# Side chains and backbone at a DUF192 binding site

How can a small protein satisfy exposed backbone, a hydrophobic patch and a scattering of charges all at once? That is the problem posed by this site on a DUF192 domain-containing protein from Cyanobacteriota, where aromatic and methionine side chains lie alongside loops bearing arginine and lysine.

Target sequence: MLSALVLGAGCGPTPSTTEPPATTDNAPSTPTATETPMADPRGQQLAVTAVTTLGGEEIFLEVAATPQQQALGLMYRDALPSDRGMLFPMGRSRPVSFWMKNVPVALDMVFVHQGQIVGLIEAPPCTADPCPTYGPGSQLVDQVIELRAGRAAELGLAVGDEVVIREVGE

Starting minibinder, 83 residues: VGWTIYDYERRLIEESLRETEERLRRGEADEDDELIAEILREMLRRIGEPDAVFFAYHYLRLVRERMRIRDPKLRELVDIFVR

All structures and binding outcomes here are computed predictions, and none has been checked by experiment.

In the starting model, the binder's N-terminal loop forms backbone hydrogen bonds with the target, while its first, third and fourth helices supply side-chain contacts. Each round alters the best design so far and is compared with it, and substitutions carry forward only when they improve on it.

1. Binder Y8, in the first helix, rests against target R94 and P95. Does Y8I sacrifice binding strength? Yes, predicted strength falls sharply, and Y8 stays. The variant cannot be placed reliably on the target, which suggests that branched isoleucine is a poor substitute for a flat ring against arginine and proline.

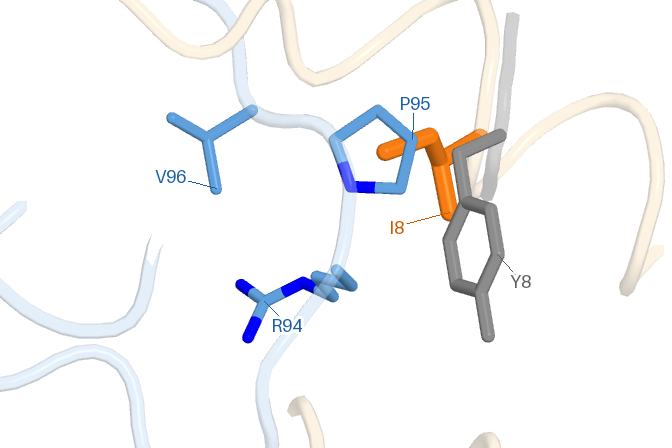
Y8I laid onto the earlier design's pose, with the old side chain gray, the new one orange, and target R94, P95 and V96 blue. Here and below, any dashes link polar atoms that lie close in one sampled model; only those that persist from model to model count as bonds in the text.

2. Binder P50 lies in a loop and touches target K101. Does P50E disrupt association with the target? No, predicted association is promoted, and P50E is carried forward. The glutamate keeps the K101 contact and adds hydrogen bonds to target Y76 and N102. The gain probably comes from engaging polar groups that proline's side chain cannot.

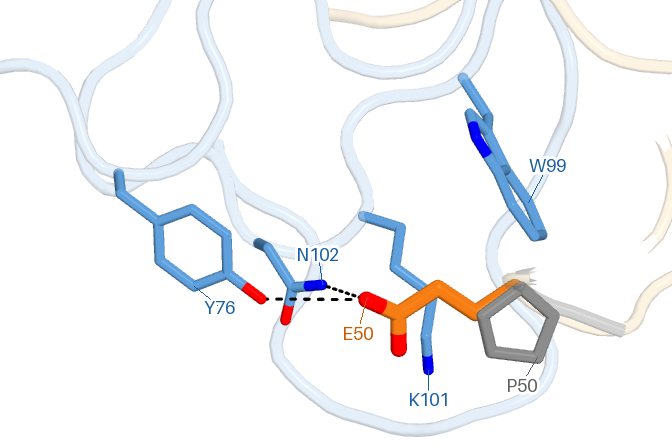
P50E beside target Y76, W99, K101 and N102.

3. Binder T4, in the N-terminal loop, pairs its backbone with target S97 and lies against S97 and W99. Is T4Q worth pursuing for binding? No, it is predicted to bind worse, so T4 remains. Glutamine keeps the backbone bond and the W99 contact but loses the packing with S97, while binder F81 gains a backbone hydrogen bond to target Q68. Compact, beta-branched threonine may better suit this paired stretch of backbone.

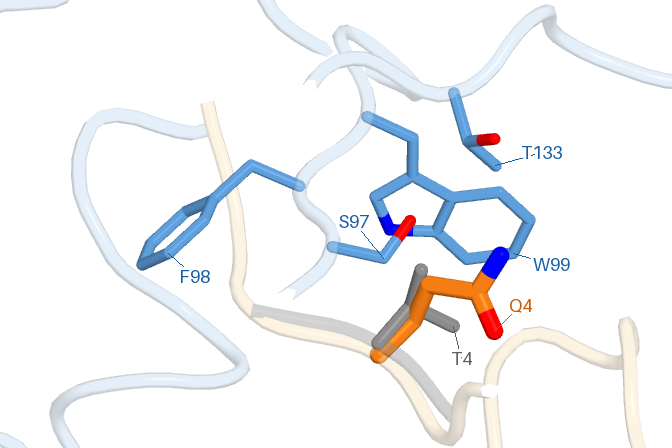
T4Q with target S97, F98, W99 and T133.

4. Binder H58, in the third helix, makes no lasting target contact, and I80, in the fourth, leans on target R94. Does H58R/I80L sacrifice binding strength? No, predicted strength is preserved, but without a gain the pair is set aside. R58 also lacks a steady partner, L80 still meets R94, and binder F81 gains the backbone bond to target Q68. Either aliphatic side chain appears adequate at position 80.

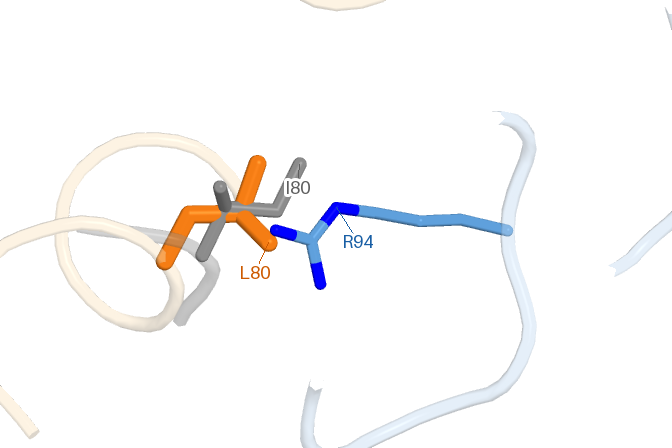
I80L next to target R94.

5. Binder E38 and Y59, in the second and third helices, have no persistent partners on the target. Does E38M/Y59W disrupt association? No, modelled association is unaffected, and neither substitution is kept. The new side chains also make no lasting contact, which probably explains the indifference.

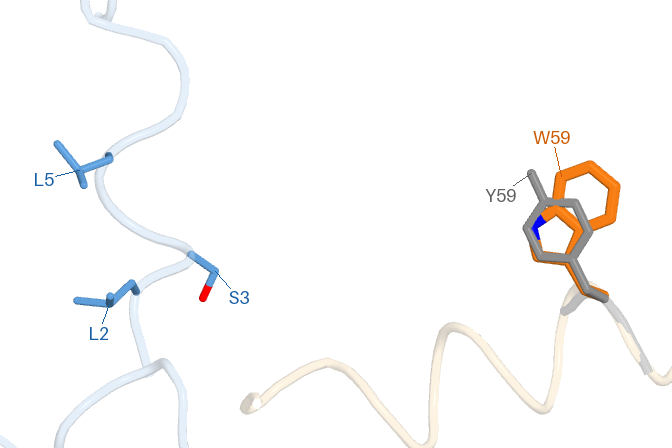
Y59W with target L2, S3 and L5.

6. Binder W3, in the N-terminal loop, nestles among target P67, Q70, M90 and F98 and bonds backbone to backbone with Q70. Is W3Y worth pursuing? Not for binding, which is predicted to be about the same, so W3 stays. Tyrosine gives up P67, keeps the other contacts and hydrogen-bonds to target R94, while binder T4 picks up target F98. The new contacts may offset the smaller ring.

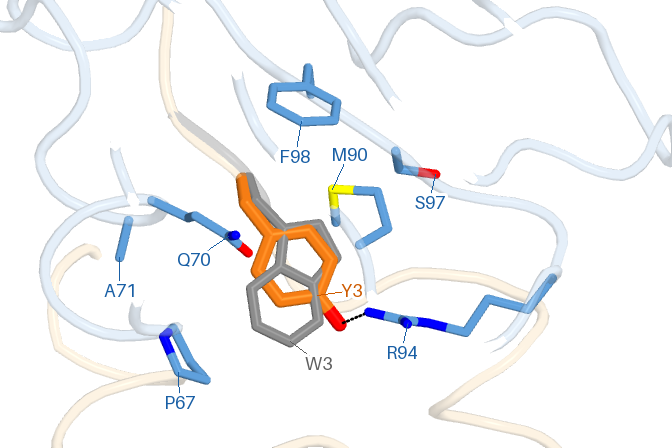
W3Y among target P67, Q70, M90, R94 and F98.

7. Binder Y57, in the third helix, lies against target Q68, and E76, in the fourth, forms a salt bridge with target R92. Does Y57R/E76Q sacrifice binding strength? Yes, the predicted loss is large, and the pair is dropped. No dependable bound arrangement emerges. Adding a positive charge and removing a negative one may be costly at an arginine-bearing site, but the two effects cannot be separated.

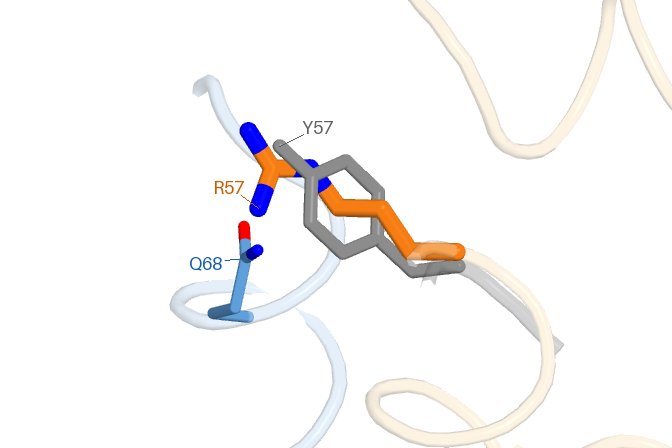
Y57R beside target Q68.

8. Binder V1 bonds to the backbone of target L74 and sits among F88, F98, M100, L107, M109 and E146. At the other terminus, binder R83 touches target P67 and hydrogen-bonds to Q70 and the P89 backbone. Does V1K/R83F disrupt association? Yes, predicted association is severely disrupted, and both are discarded. K1 bonds instead to the backbone of target W99 and contacts M100 and V103. F83 meets target T66, P67 and Q70 without arginine's hydrogen bonds, and packing shifts elsewhere too. A charged side chain in largely hydrophobic surroundings, the lost bonds, or both could be responsible.

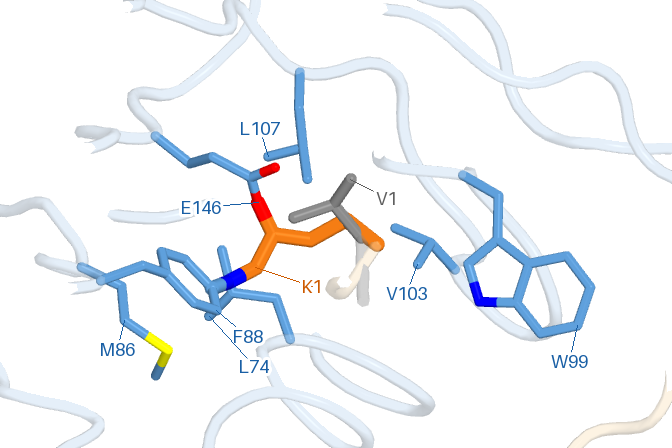
V1K among target L74, F88, W99, V103, L107 and E146.

9. Binder E76 pairs its charge with target R92. Is E76Y worth pursuing for binding? No, it is expected to bind worse, and E76 is retained. Tyrosine rests against R92, and binder D79 takes over the salt bridge. The replacement bridge apparently does not make up for the original.

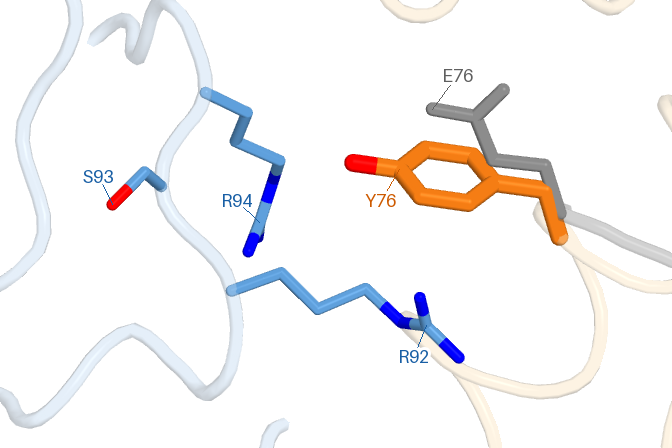
E76Y with target R92, S93 and R94.

10. Binder E49, in a loop, only grazes target W99. Does E49L sacrifice binding strength? No, computed strength is preserved, and the best design so far stands. Leucine makes equally marginal contact, so it probably buries too little surface to matter.

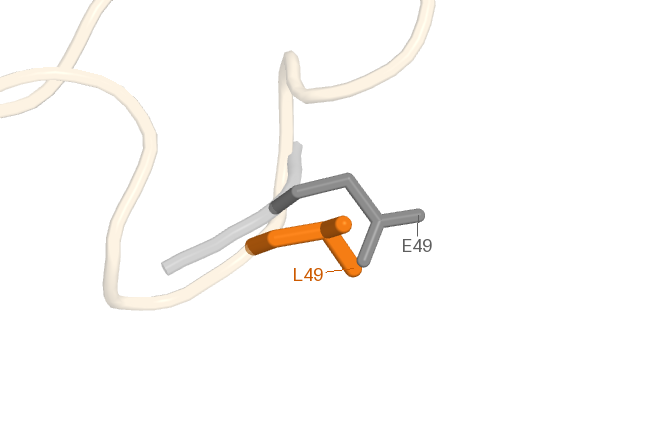
E49L, with no target residue near enough to be drawn.

11. Binder E9, in the first helix, forms a salt bridge with target R94. Does E9R disrupt association? Yes, predicted association suffers greatly, so E9 stays. The model finds no trustworthy placement for this variant. The likely cause is that charge reversal turns an attraction to R94 into a repulsion.

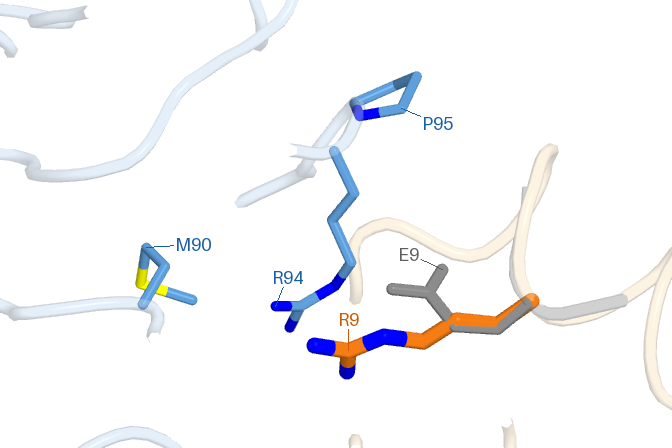
E9R laid onto the earlier design's pose, near target M90, R94 and P95.

12. The ring of binder Y8 spans target R94 and P95. Is Y8T worth pursuing for binding? No, it is predicted to bind far worse and is dropped. Threonine reaches only P95, and binder I80 also loses touch with R94. As with isoleucine, a short branched side chain seems unable to cover the surface that the ring does.

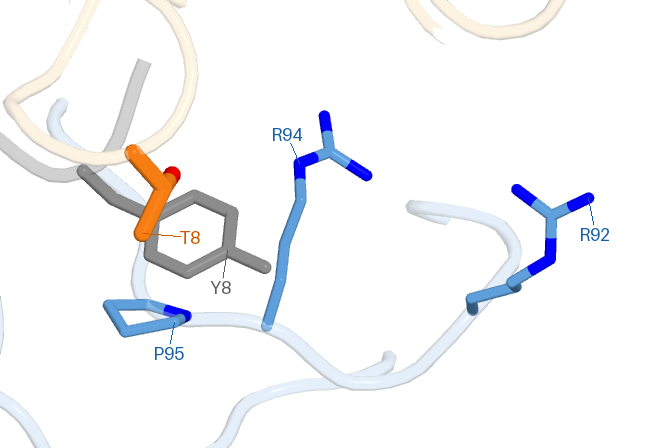
Y8T beside target R92, R94 and P95.

13. Binder Y6, in the loop leading to the first helix, lies against target S97. Does Y6G sacrifice binding strength? No, predicted strength improves greatly, and Y6G joins P50E in the best design so far. Glycine scarcely brushes S97, so the contacts do not explain the gain. Its backbone freedom might let the loop and helix settle with less strain.

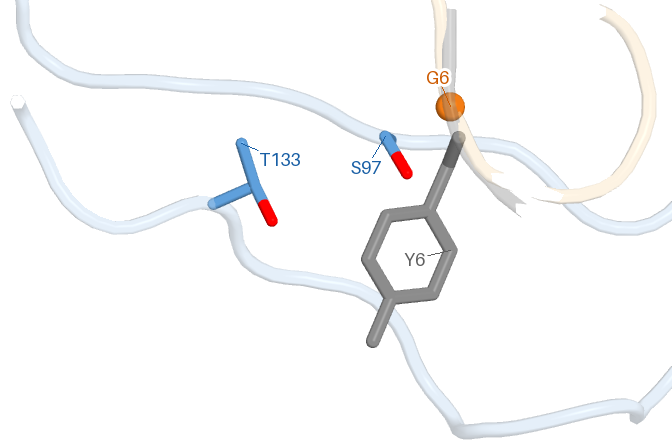
Y6G with target S97 and T133.

14. Binder R45, in the second helix, has no stable contact with the target. Does R45K disrupt association? No, predicted association is unaffected, and R45 remains. Lysine keeps the charge and likewise finds no steady partner, so the interface presumably changes little.

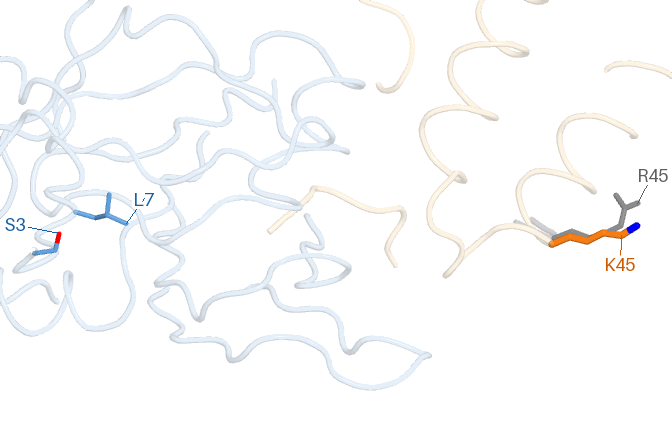
R45K with target S3 and L7.

15. Binder W3 contacts target P67, Q70, M90 and F98. Is W3Q worth pursuing for binding? No, it is predicted to bind far worse, and W3 is kept. Glutamine holds the Q70 backbone bond and still touches Q70, M90 and F98, but both it and binder R83 lose contact with P67. Tyrosine gives up P67 at no evident cost, so the missing aromatic ring is the likelier cause.

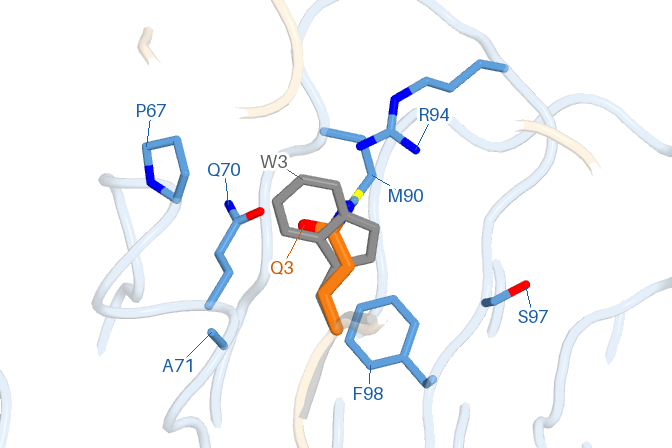
W3Q among target P67, Q70, M90 and F98.

16. Binder V1 bonds to the target L74 backbone and occupies the patch around F98, M100 and E146, while binder Y57 leans on target Q68. Does V1G/Y57S sacrifice binding strength? No, predicted strength improves, and both substitutions carry forward. G1 loses valine's packing but keeps the L74 bond, and its backbone gains hydrogen bonds to target E146 and the W99 backbone. S57 hydrogen-bonds to Q68, and binder E76 adds packing with target R92. Smaller residues may let polar groups meet more closely, though neither substitution can be credited alone.

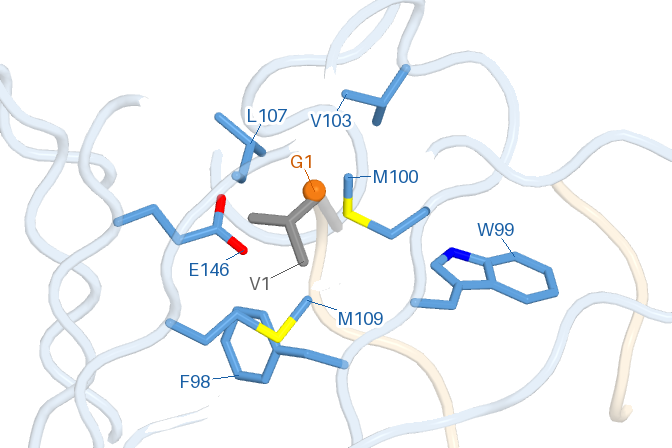
V1G among target F98, W99, M100 and E146.

17. Binder T4 still pairs with the target S97 backbone and touches S97 and W99. Does T4W disrupt association? Yes, modelled association weakens, and T4 stays. Tryptophan keeps those contacts and adds target F98 and T133. However, binder E50 loses its hydrogen bond to target Y76, binder F54 leaves target A71, and binder S57 trades its bond with target Q68 for simple packing. The bulky ring may nudge the rest of the binder out of position.

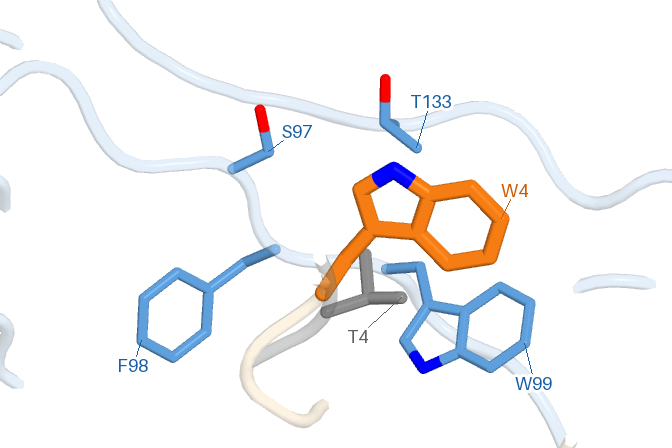
T4W with target S97, F98, W99 and T133.

18. Binder Y8 lies across target R94 and P95. Is Y8W worth pursuing? Not for binding, since the prediction is essentially unchanged, and Y8 remains. Tryptophan covers the same residues and also reaches target R92. Set beside isoleucine and threonine, this suggests that an aromatic face matters here and that enlarging it adds little.

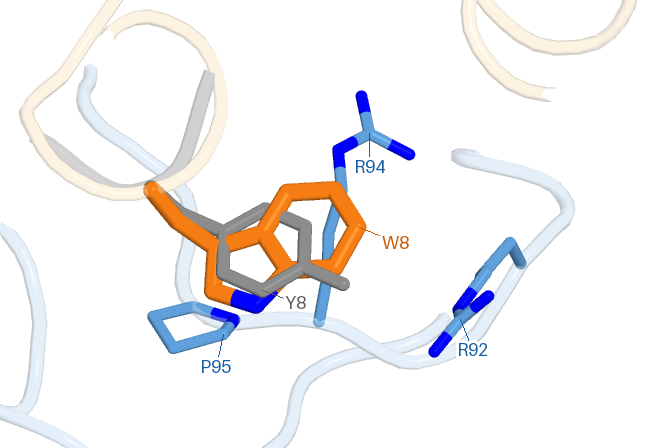
Y8W beside target R92, R94 and P95.

The best design overall carries V1G/Y6G/P50E/Y57S. It is predicted to bind far better than the start, and its interface is modelled with confidence.

Final sequence: GGWTIGDYERRLIEESLRETEERLRRGEADEDDELIAEILREMLRRIGEEDAVFFASHYLRLVRERMRIRDPKLRELVDIFVR

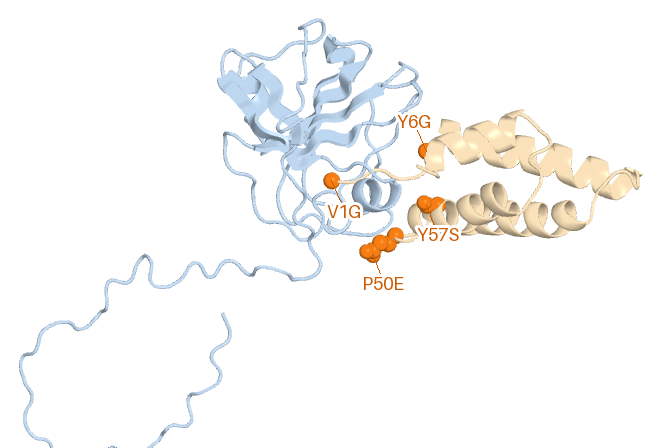
The whole final complex, with the target pale blue, the binder pale orange, and side chains that differ from the start as orange spheres.

The predictions favor a binder whose N-terminal backbone hydrogen-bonds to target Q70, L74, S97, W99 and E146. Within that loop, they favor an aromatic ring at position 3, threonine over glutamine or tryptophan at 4, and glycine over tyrosine at 6. Glycine at binder position 1 is favored together with serine at 57, which bonds to target Q68.

Around the target's arginine-bearing loop, the models prefer an aromatic ring at binder position 8 over R94 and P95, glutamates at 9 and 76 opposite R94 and R92, and isoleucine or leucine at 80. Glutamate at binder position 50 engages target Y76 and N102. Binder V53, F54 and R83 cover the target helix from P67 to A71, although none is tested alone.

The changes to avoid are removing the ring at binder position 3 or 8, reversing the charge at 9, removing it at 76, and adding bulk at 4, along with the pairs V1K/R83F and Y57R/E76Q. The substitutions tried at 38, 45, 49, 58 and 59, which have little contact with the target, leave predicted binding about where it is.